# Designing a minibinder for a Tepidibacillus beta-lactamase family protein

The target is a beta-lactamase family protein from Tepidibacillus, possibly just one domain of it.

Target sequence: MELQGIVYTPDMVLGEKRKGLKICYVTDTRPINELIEFVSDSELLIAEGMYPTDDYLQKAEQNKHMLISEAAWLARKGNVKELWLTHFSPSLANPEEYIEQASAIFINTQMGEERKTISLRFPD

Starting binder: RRARRSRFVYPVEVRLLDRGRPRAERVEIRPDRPISLSELINLVLRELSRRLAGSGLRIPVVFEINPGDARALQ

Every structure and binding verdict here comes from computation rather than experiment.

## Helix 1 and the loops flanking strand 3

Q: Is N66D in the binder predicted to be a gain-of-affinity substitution?

A: No, predicted affinity is about unchanged, and the starting binder remains the parent sequence. N66, just past strand 3, hydrogen-bonds to the backbone of target G20. D66 loses that bond and only grazes target F122 as the binder repositions, so the bond seems dispensable.

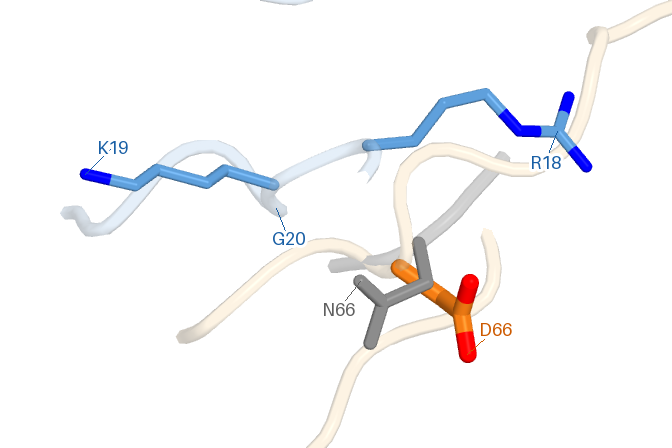
N66D near target R18, K19 and G20, with the old side chain gray, the new one orange and target residues blue. Dashes in these pictures mark polar contacts in a single prediction; the text goes by what most predictions agree on, which may be fewer bonds.

Q: True or false: L40E strengthens modelled binding to the target.

A: False; modelled binding gets weaker, and the mutant is dropped. L40, in helix 1, has no lasting target contact, yet the mutant cannot be placed reliably. Contacts do not explain this, though a charge replacing leucine may unsettle the binder's own fold.

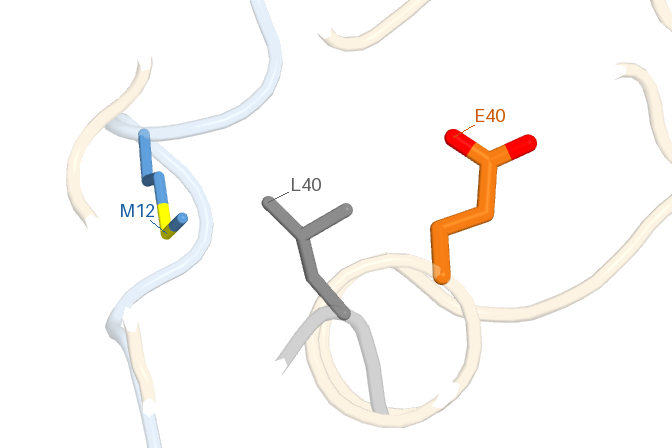
L40E near target M12, with the mutant laid onto the parent's pose.

Q: Does the P60V/A70Y mutant retain, exceed or fall short of the parent sequence's predicted binding?

A: It falls short and is set aside. In the parent, loop residue P60 rests against target T29 and L35, while A70, in the terminal loop, brushes target V13. The mutant's placement is uncertain. Proline's rigidity may help position strand 3, but either substitution could be responsible.

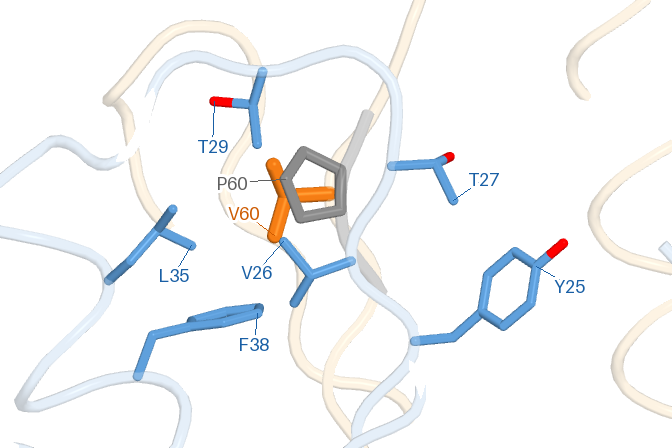
P60V laid onto the parent's pose, near target T29, L35 and F38.

## Strand 3 and the surface around target F38

Q: Does A53G with E64F bring a gain in predicted affinity?

A: Yes, predicted affinity improves, and this becomes the parent sequence. Position 53 makes no stable target contact before or after. On strand 3, E64 only skims target L21, whereas F64 lies against target K22, although binder I41 loses contact with target I23. An aromatic ring can cover lysine's hydrocarbon stem, a plausible benefit that cannot be separated from A53G.

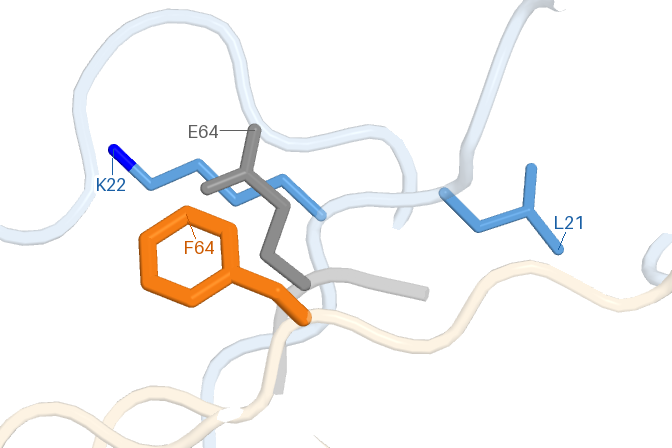
E64F beside target L21 and K22.

Q: True or false: V62A strengthens predicted binding.

A: True, predicted binding improves greatly, and the substitution is kept. V62, in the middle of strand 3, touches target K22, C24 and F38, while A62 touches only F38. The binder resettles, bringing its I41 and F63 against target I23. Valine probably props the surfaces apart, and alanine's lone methyl group lets the neighbouring side chains close in.

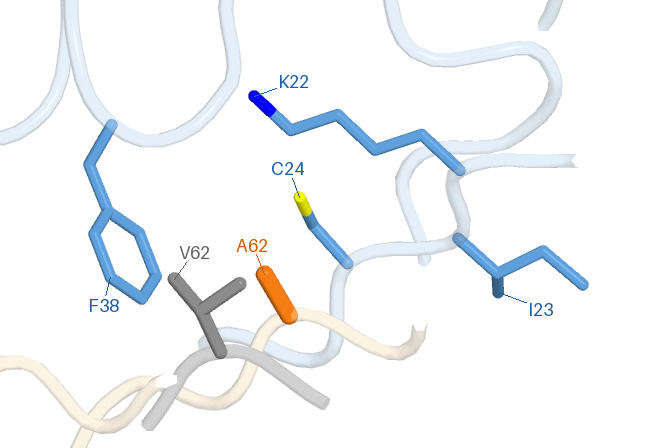
V62A among target K22, I23, C24 and F38.

Q: Determine whether P22I/I41L retains, exceeds or falls short of the parent's modelled binding.

A: It exceeds it and becomes the parent sequence. On strand 2, P22 has no regular target contact, but I22 reaches target F38 in an adjusted binding position. In helix 1, L41 meets target I23 just as I41 does. Isoleucine suits both a strand and an aromatic neighbour, though the gain belongs to the pair.

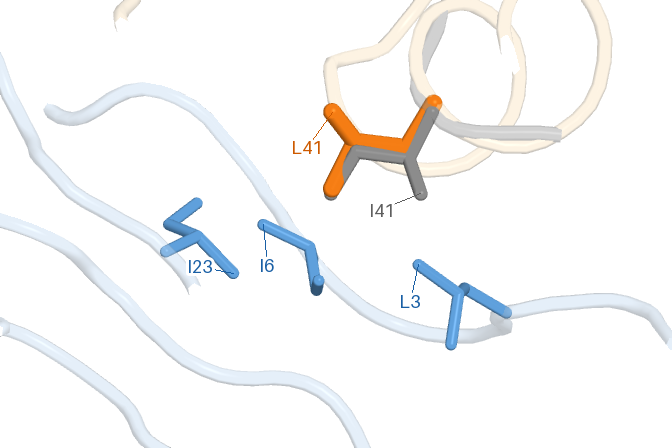
I41L near target L3, I6 and I23, with the old binder laid onto the new pose.

## The rim of the interface

Q: Is A3S with A72R a gain-of-affinity combination in the model?

A: No, modelled affinity is essentially the same, so neither is kept. Both positions lie in the binder's terminal loops and have no persistent target contact in either form. Binder N66 moves against target G20, with no evident benefit.

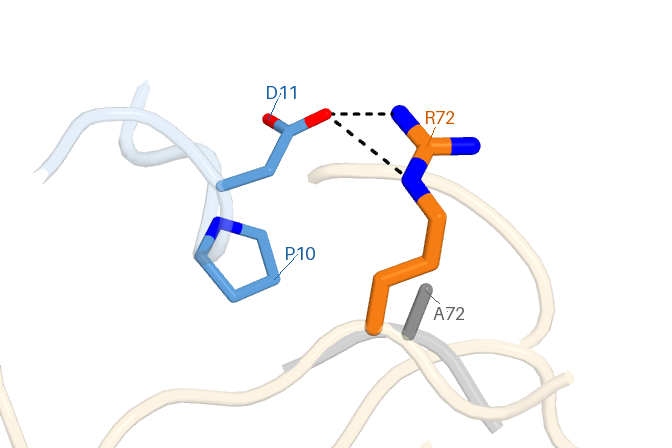
A72R near target P10 and D11.

Q: True or false: R5H with S36T strengthens computed binding.

A: False; computed binding is essentially unchanged, and the parent stays. Neither arginine nor histidine at loop position 5 engages the target. S36, just before helix 1, has no firm contact either, while T36 lightly touches target Y8. Binder N66 again meets target G20. These marginal contacts seem to count for little.

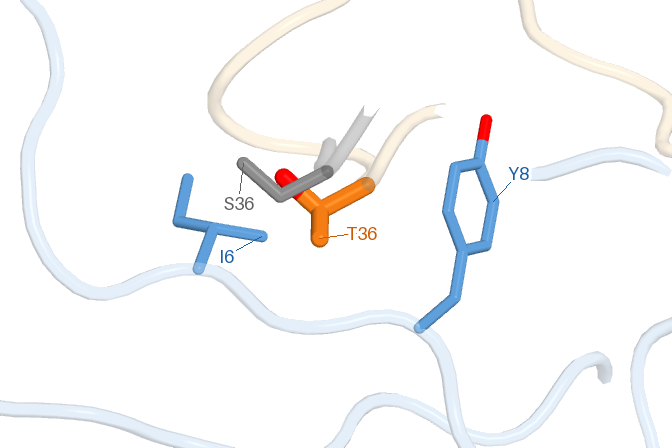
S36T near target I6 and Y8.

Q: Does N66Y retain, exceed or fall short of the parent's predicted binding?

A: It retains it and is not adopted. In this parent, N66 only brushes target R18 and G20, whereas Y66 spreads across target R18, K19 and G20. With aspartate also neutral earlier, position 66 appears tolerant, perhaps because it faces a polar loop with little to bury.

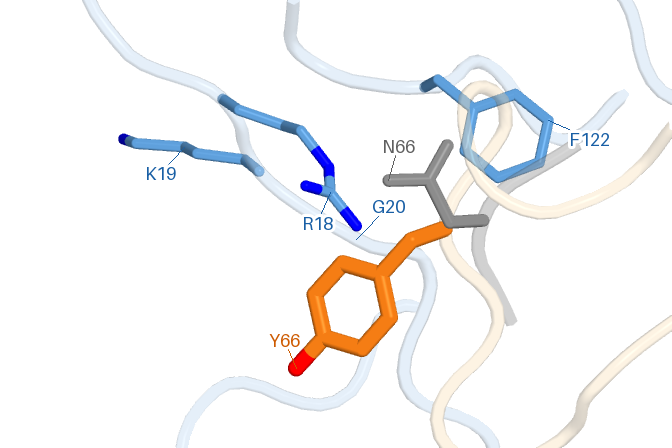
N66Y beside target R18, K19, G20 and F122.

Q: Is L45F expected to be a gain-of-affinity substitution?

A: No, expected affinity stays about level, and leucine remains. L45, in helix 1, does not consistently reach the target, but F45 meets target M1. Binder N66 gains contact with target G20, while binder F63 loses its packing against target I23. The gains at the rim may simply offset that central loss.

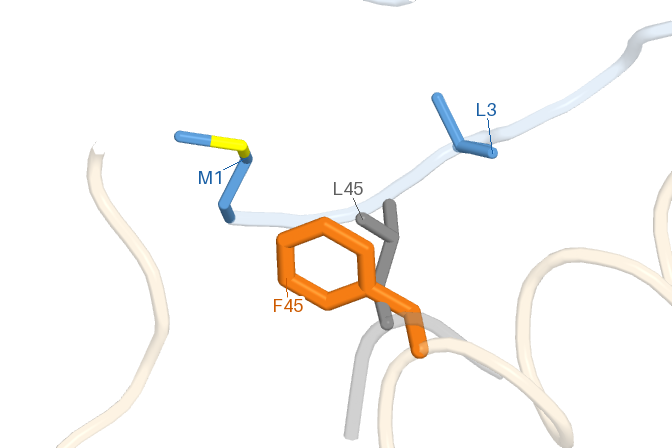
L45F near target M1 and L3.

## The paired strands and their neighbours

Q: True or false: R58K with A62Y strengthens predicted binding.

A: False; predicted binding gets much weaker, and the mutant is discarded. Loop residue R58 lies against target D28, whereas the shorter K58 only skims target T27 and D28. Y62 adds target K22 and C24 to alanine's contact with F38, but the binder moves and its F63 no longer nestles against target I23. Crowding at 62 would fit the V62A result, although R58K may contribute.

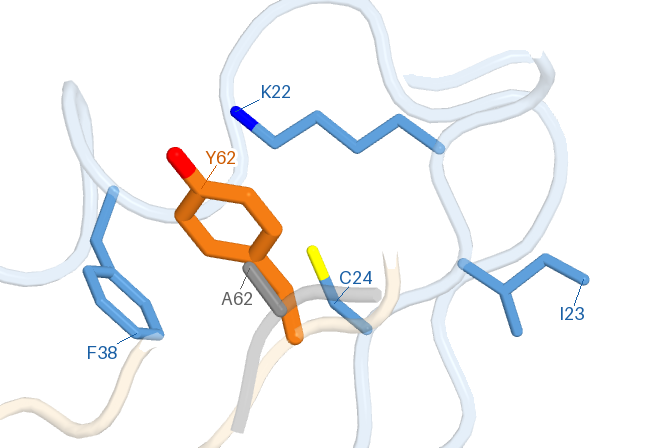
A62Y among target K22, I23, C24 and F38.

Q: Determine whether R15E/V61S/I65R/N66G retains, exceeds or falls short of the parent's computed binding.

A: It falls far short and is not kept. In the parent, R15 on strand 1 leans on target F38, V61 and I65 form backbone hydrogen bonds with target Y25 and L21, and N66 grazes target R18 and G20. The mutant has no dependable binding position. Valine and isoleucine favor strand geometry, so losing both may undermine the pairing, but no single substitution can be blamed.

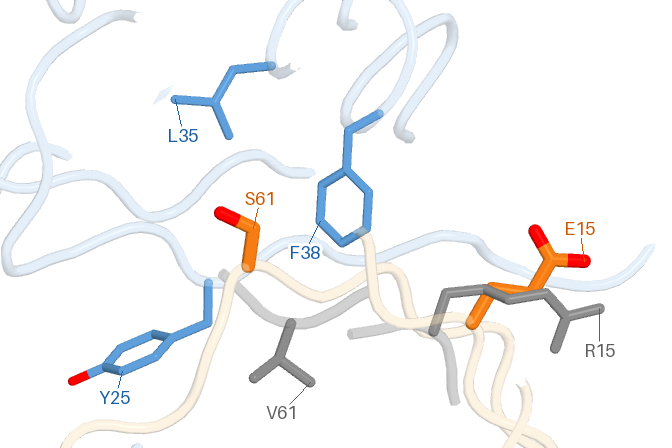
V61S and R15E laid onto the parent's pose, near target Y25, L35 and F38.

Q: Does S38P with V61Y give a gain in modelled affinity?

A: No, it reduces modelled affinity, and the parent stands. Position 38, in helix 1, has no sustained target contact as either residue. Y61 keeps valine's backbone bond to target Y25 and adds side-chain contact there, but the binder shifts and its L41 leaves target I23. Either tyrosine's bulk or proline's effect on the helix could be the cause.

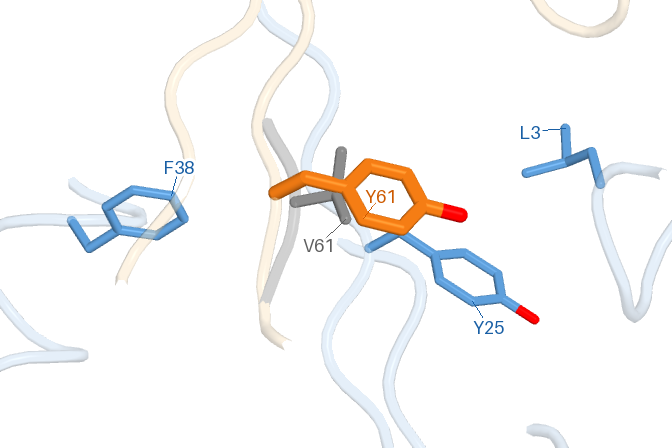
V61Y near target L3, Y25 and F38.

Q: True or false: L17N with I65D strengthens predicted binding.

A: False; predicted binding drops sharply, so both are dropped. L17, on strand 1, covers target E34, L35 and F38, and I65 pairs through its backbone with target L21. The mutant cannot be docked with confidence. Asparagine is a poor match for a largely hydrophobic patch and aspartate is a poor strand former, so both may do harm.

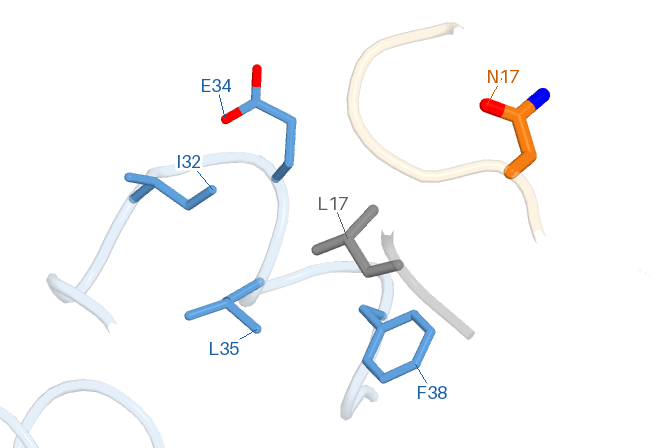
L17N laid onto the parent's pose, near target I32, E34, L35 and F38.

## The binder's loops and the sheet beside them

Q: Does S36T/L52D/G56P/A70I retain, exceed or fall short of the parent's predicted binding?

A: It exceeds it, and all four substitutions enter the parent sequence. Loop positions 36 and 56 and helix position 52 have no stable target contact before or after. A70 has none in the parent, but I70 settles against target Y8 as the binder reorients. This hydrophobic contact is an appealing explanation, though the other substitutions could act through the fold.

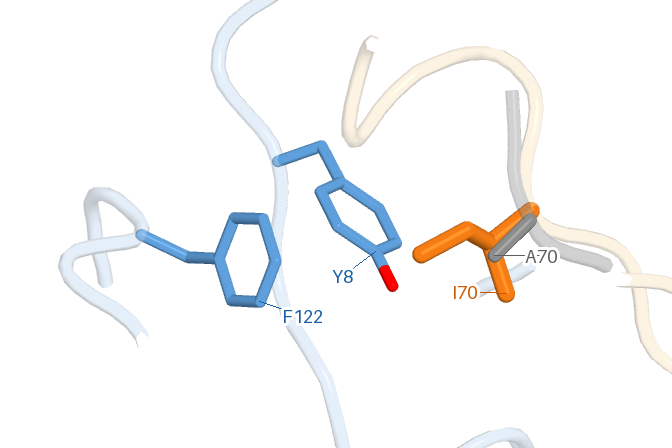
A70I near target Y8 and F122, with the old binder laid onto the new pose.

Q: Is L16I with I70K predicted to be a gain-of-affinity pair?

A: No, it greatly reduces predicted affinity and is set aside. Position 16, on strand 1, only brushes target F38 as either residue. K70 gives up isoleucine's contact with target Y8 and merely grazes target L14, and binder P67 loses Y8 too. This suggests that covering Y8 matters, although L16I is not tested alone.

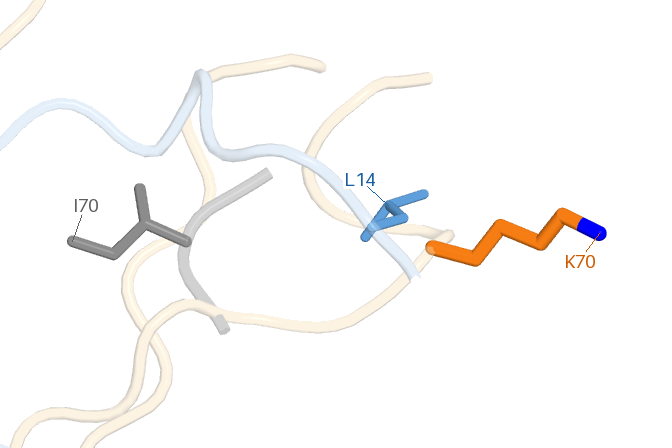
I70K near target L14, with the old binder laid onto the new pose.

Q: True or false: F8Y strengthens modelled binding.

A: False; modelled binding hardly moves, so phenylalanine stays. Binder F8 sits in a loop with no regular target contact, and tyrosine there just skims target P10. The added hydroxyl seems too peripheral to matter.

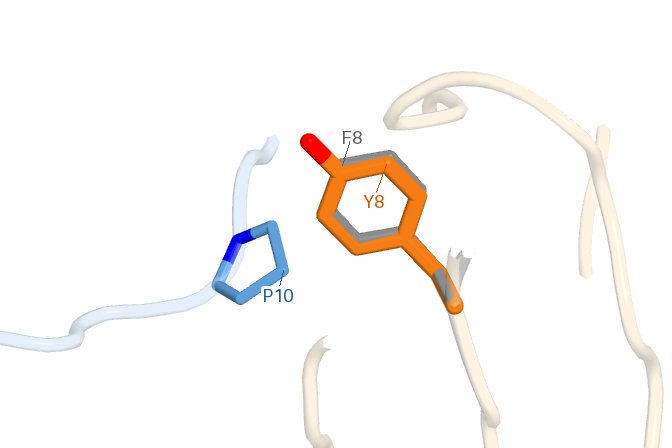
Binder F8Y near target P10, with the old binder laid onto the new pose.

Q: Determine whether P60M/A62V retains, exceeds or falls short of the parent's predicted binding.

A: It falls far short and is not adopted. M60 adds target V26 to proline's contacts with L35 and F38, and V62 reaches target K22 and C24 as well as F38. The binder shifts, and its I59 gains a backbone bond to target T27, but its R58 loses a salt bridge to target D28. Crowding at 62 again fits, though losing proline may share the blame.

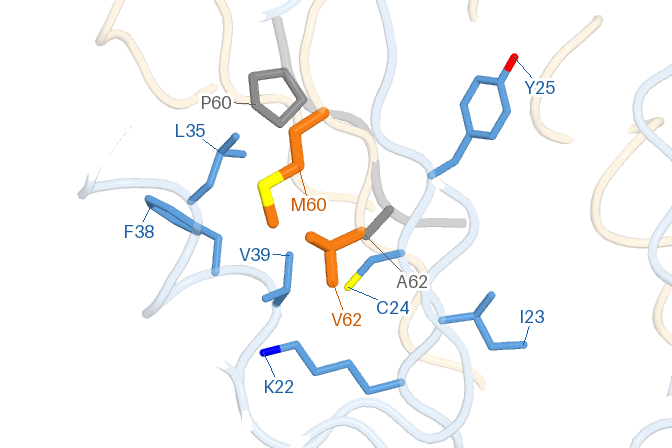
P60M and A62V near target K22, C24, L35 and F38.

## What this target wants from a binder

The best design carries P22I, S36T, I41L, L52D, A53G, G56P, V62A, E64F and A70I. It is predicted to bind far better than the starting binder, with a confidently modelled interface.

Final binder: RRARRSRFVYPVEVRLLDRGRIRAERVEIRPDRPITLSELLNLVLRELSRRDGGSPLRIPVAFFINPGDIRALQ

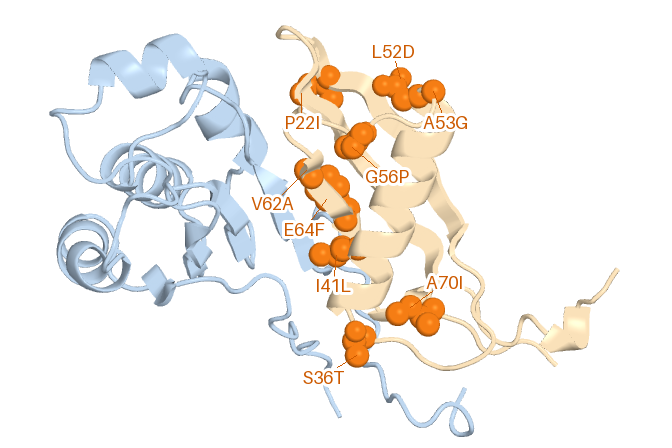
The final complex, with the target pale blue, the binder pale orange and side chains that differ from the start shown as orange spheres.

The predictions favor a binder that extends the target's sheet, with V61, F63 and I65 forming backbone bonds to target Y25, I23 and L21. Strand-forming side chains suit these positions. The clearest lesson is to keep position 62 small, since V62A alone gives a large predicted gain.

Around that strand, the predictions favor mostly hydrophobic cover. Binder L17, I22, P60 and A62, joined by R15, surround target F38. Binder L37, L41 and F63 meet target I23, the aromatic F64 lies along target K22, and P67 and I70 cover target Y8. At the edge, binder R58 supplies a positive charge for target D28.

The predictions disfavor a charge at binder position 40. With less certainty, because these substitutions come in combinations, they also disfavor bulk at 61, replacing P60, and polar or charged residues at 17, 61, 65 and 70. Extra rim contacts from positions 8, 45 and 66 bring no clear predicted gain, and touching more of the target can cost a better fit elsewhere.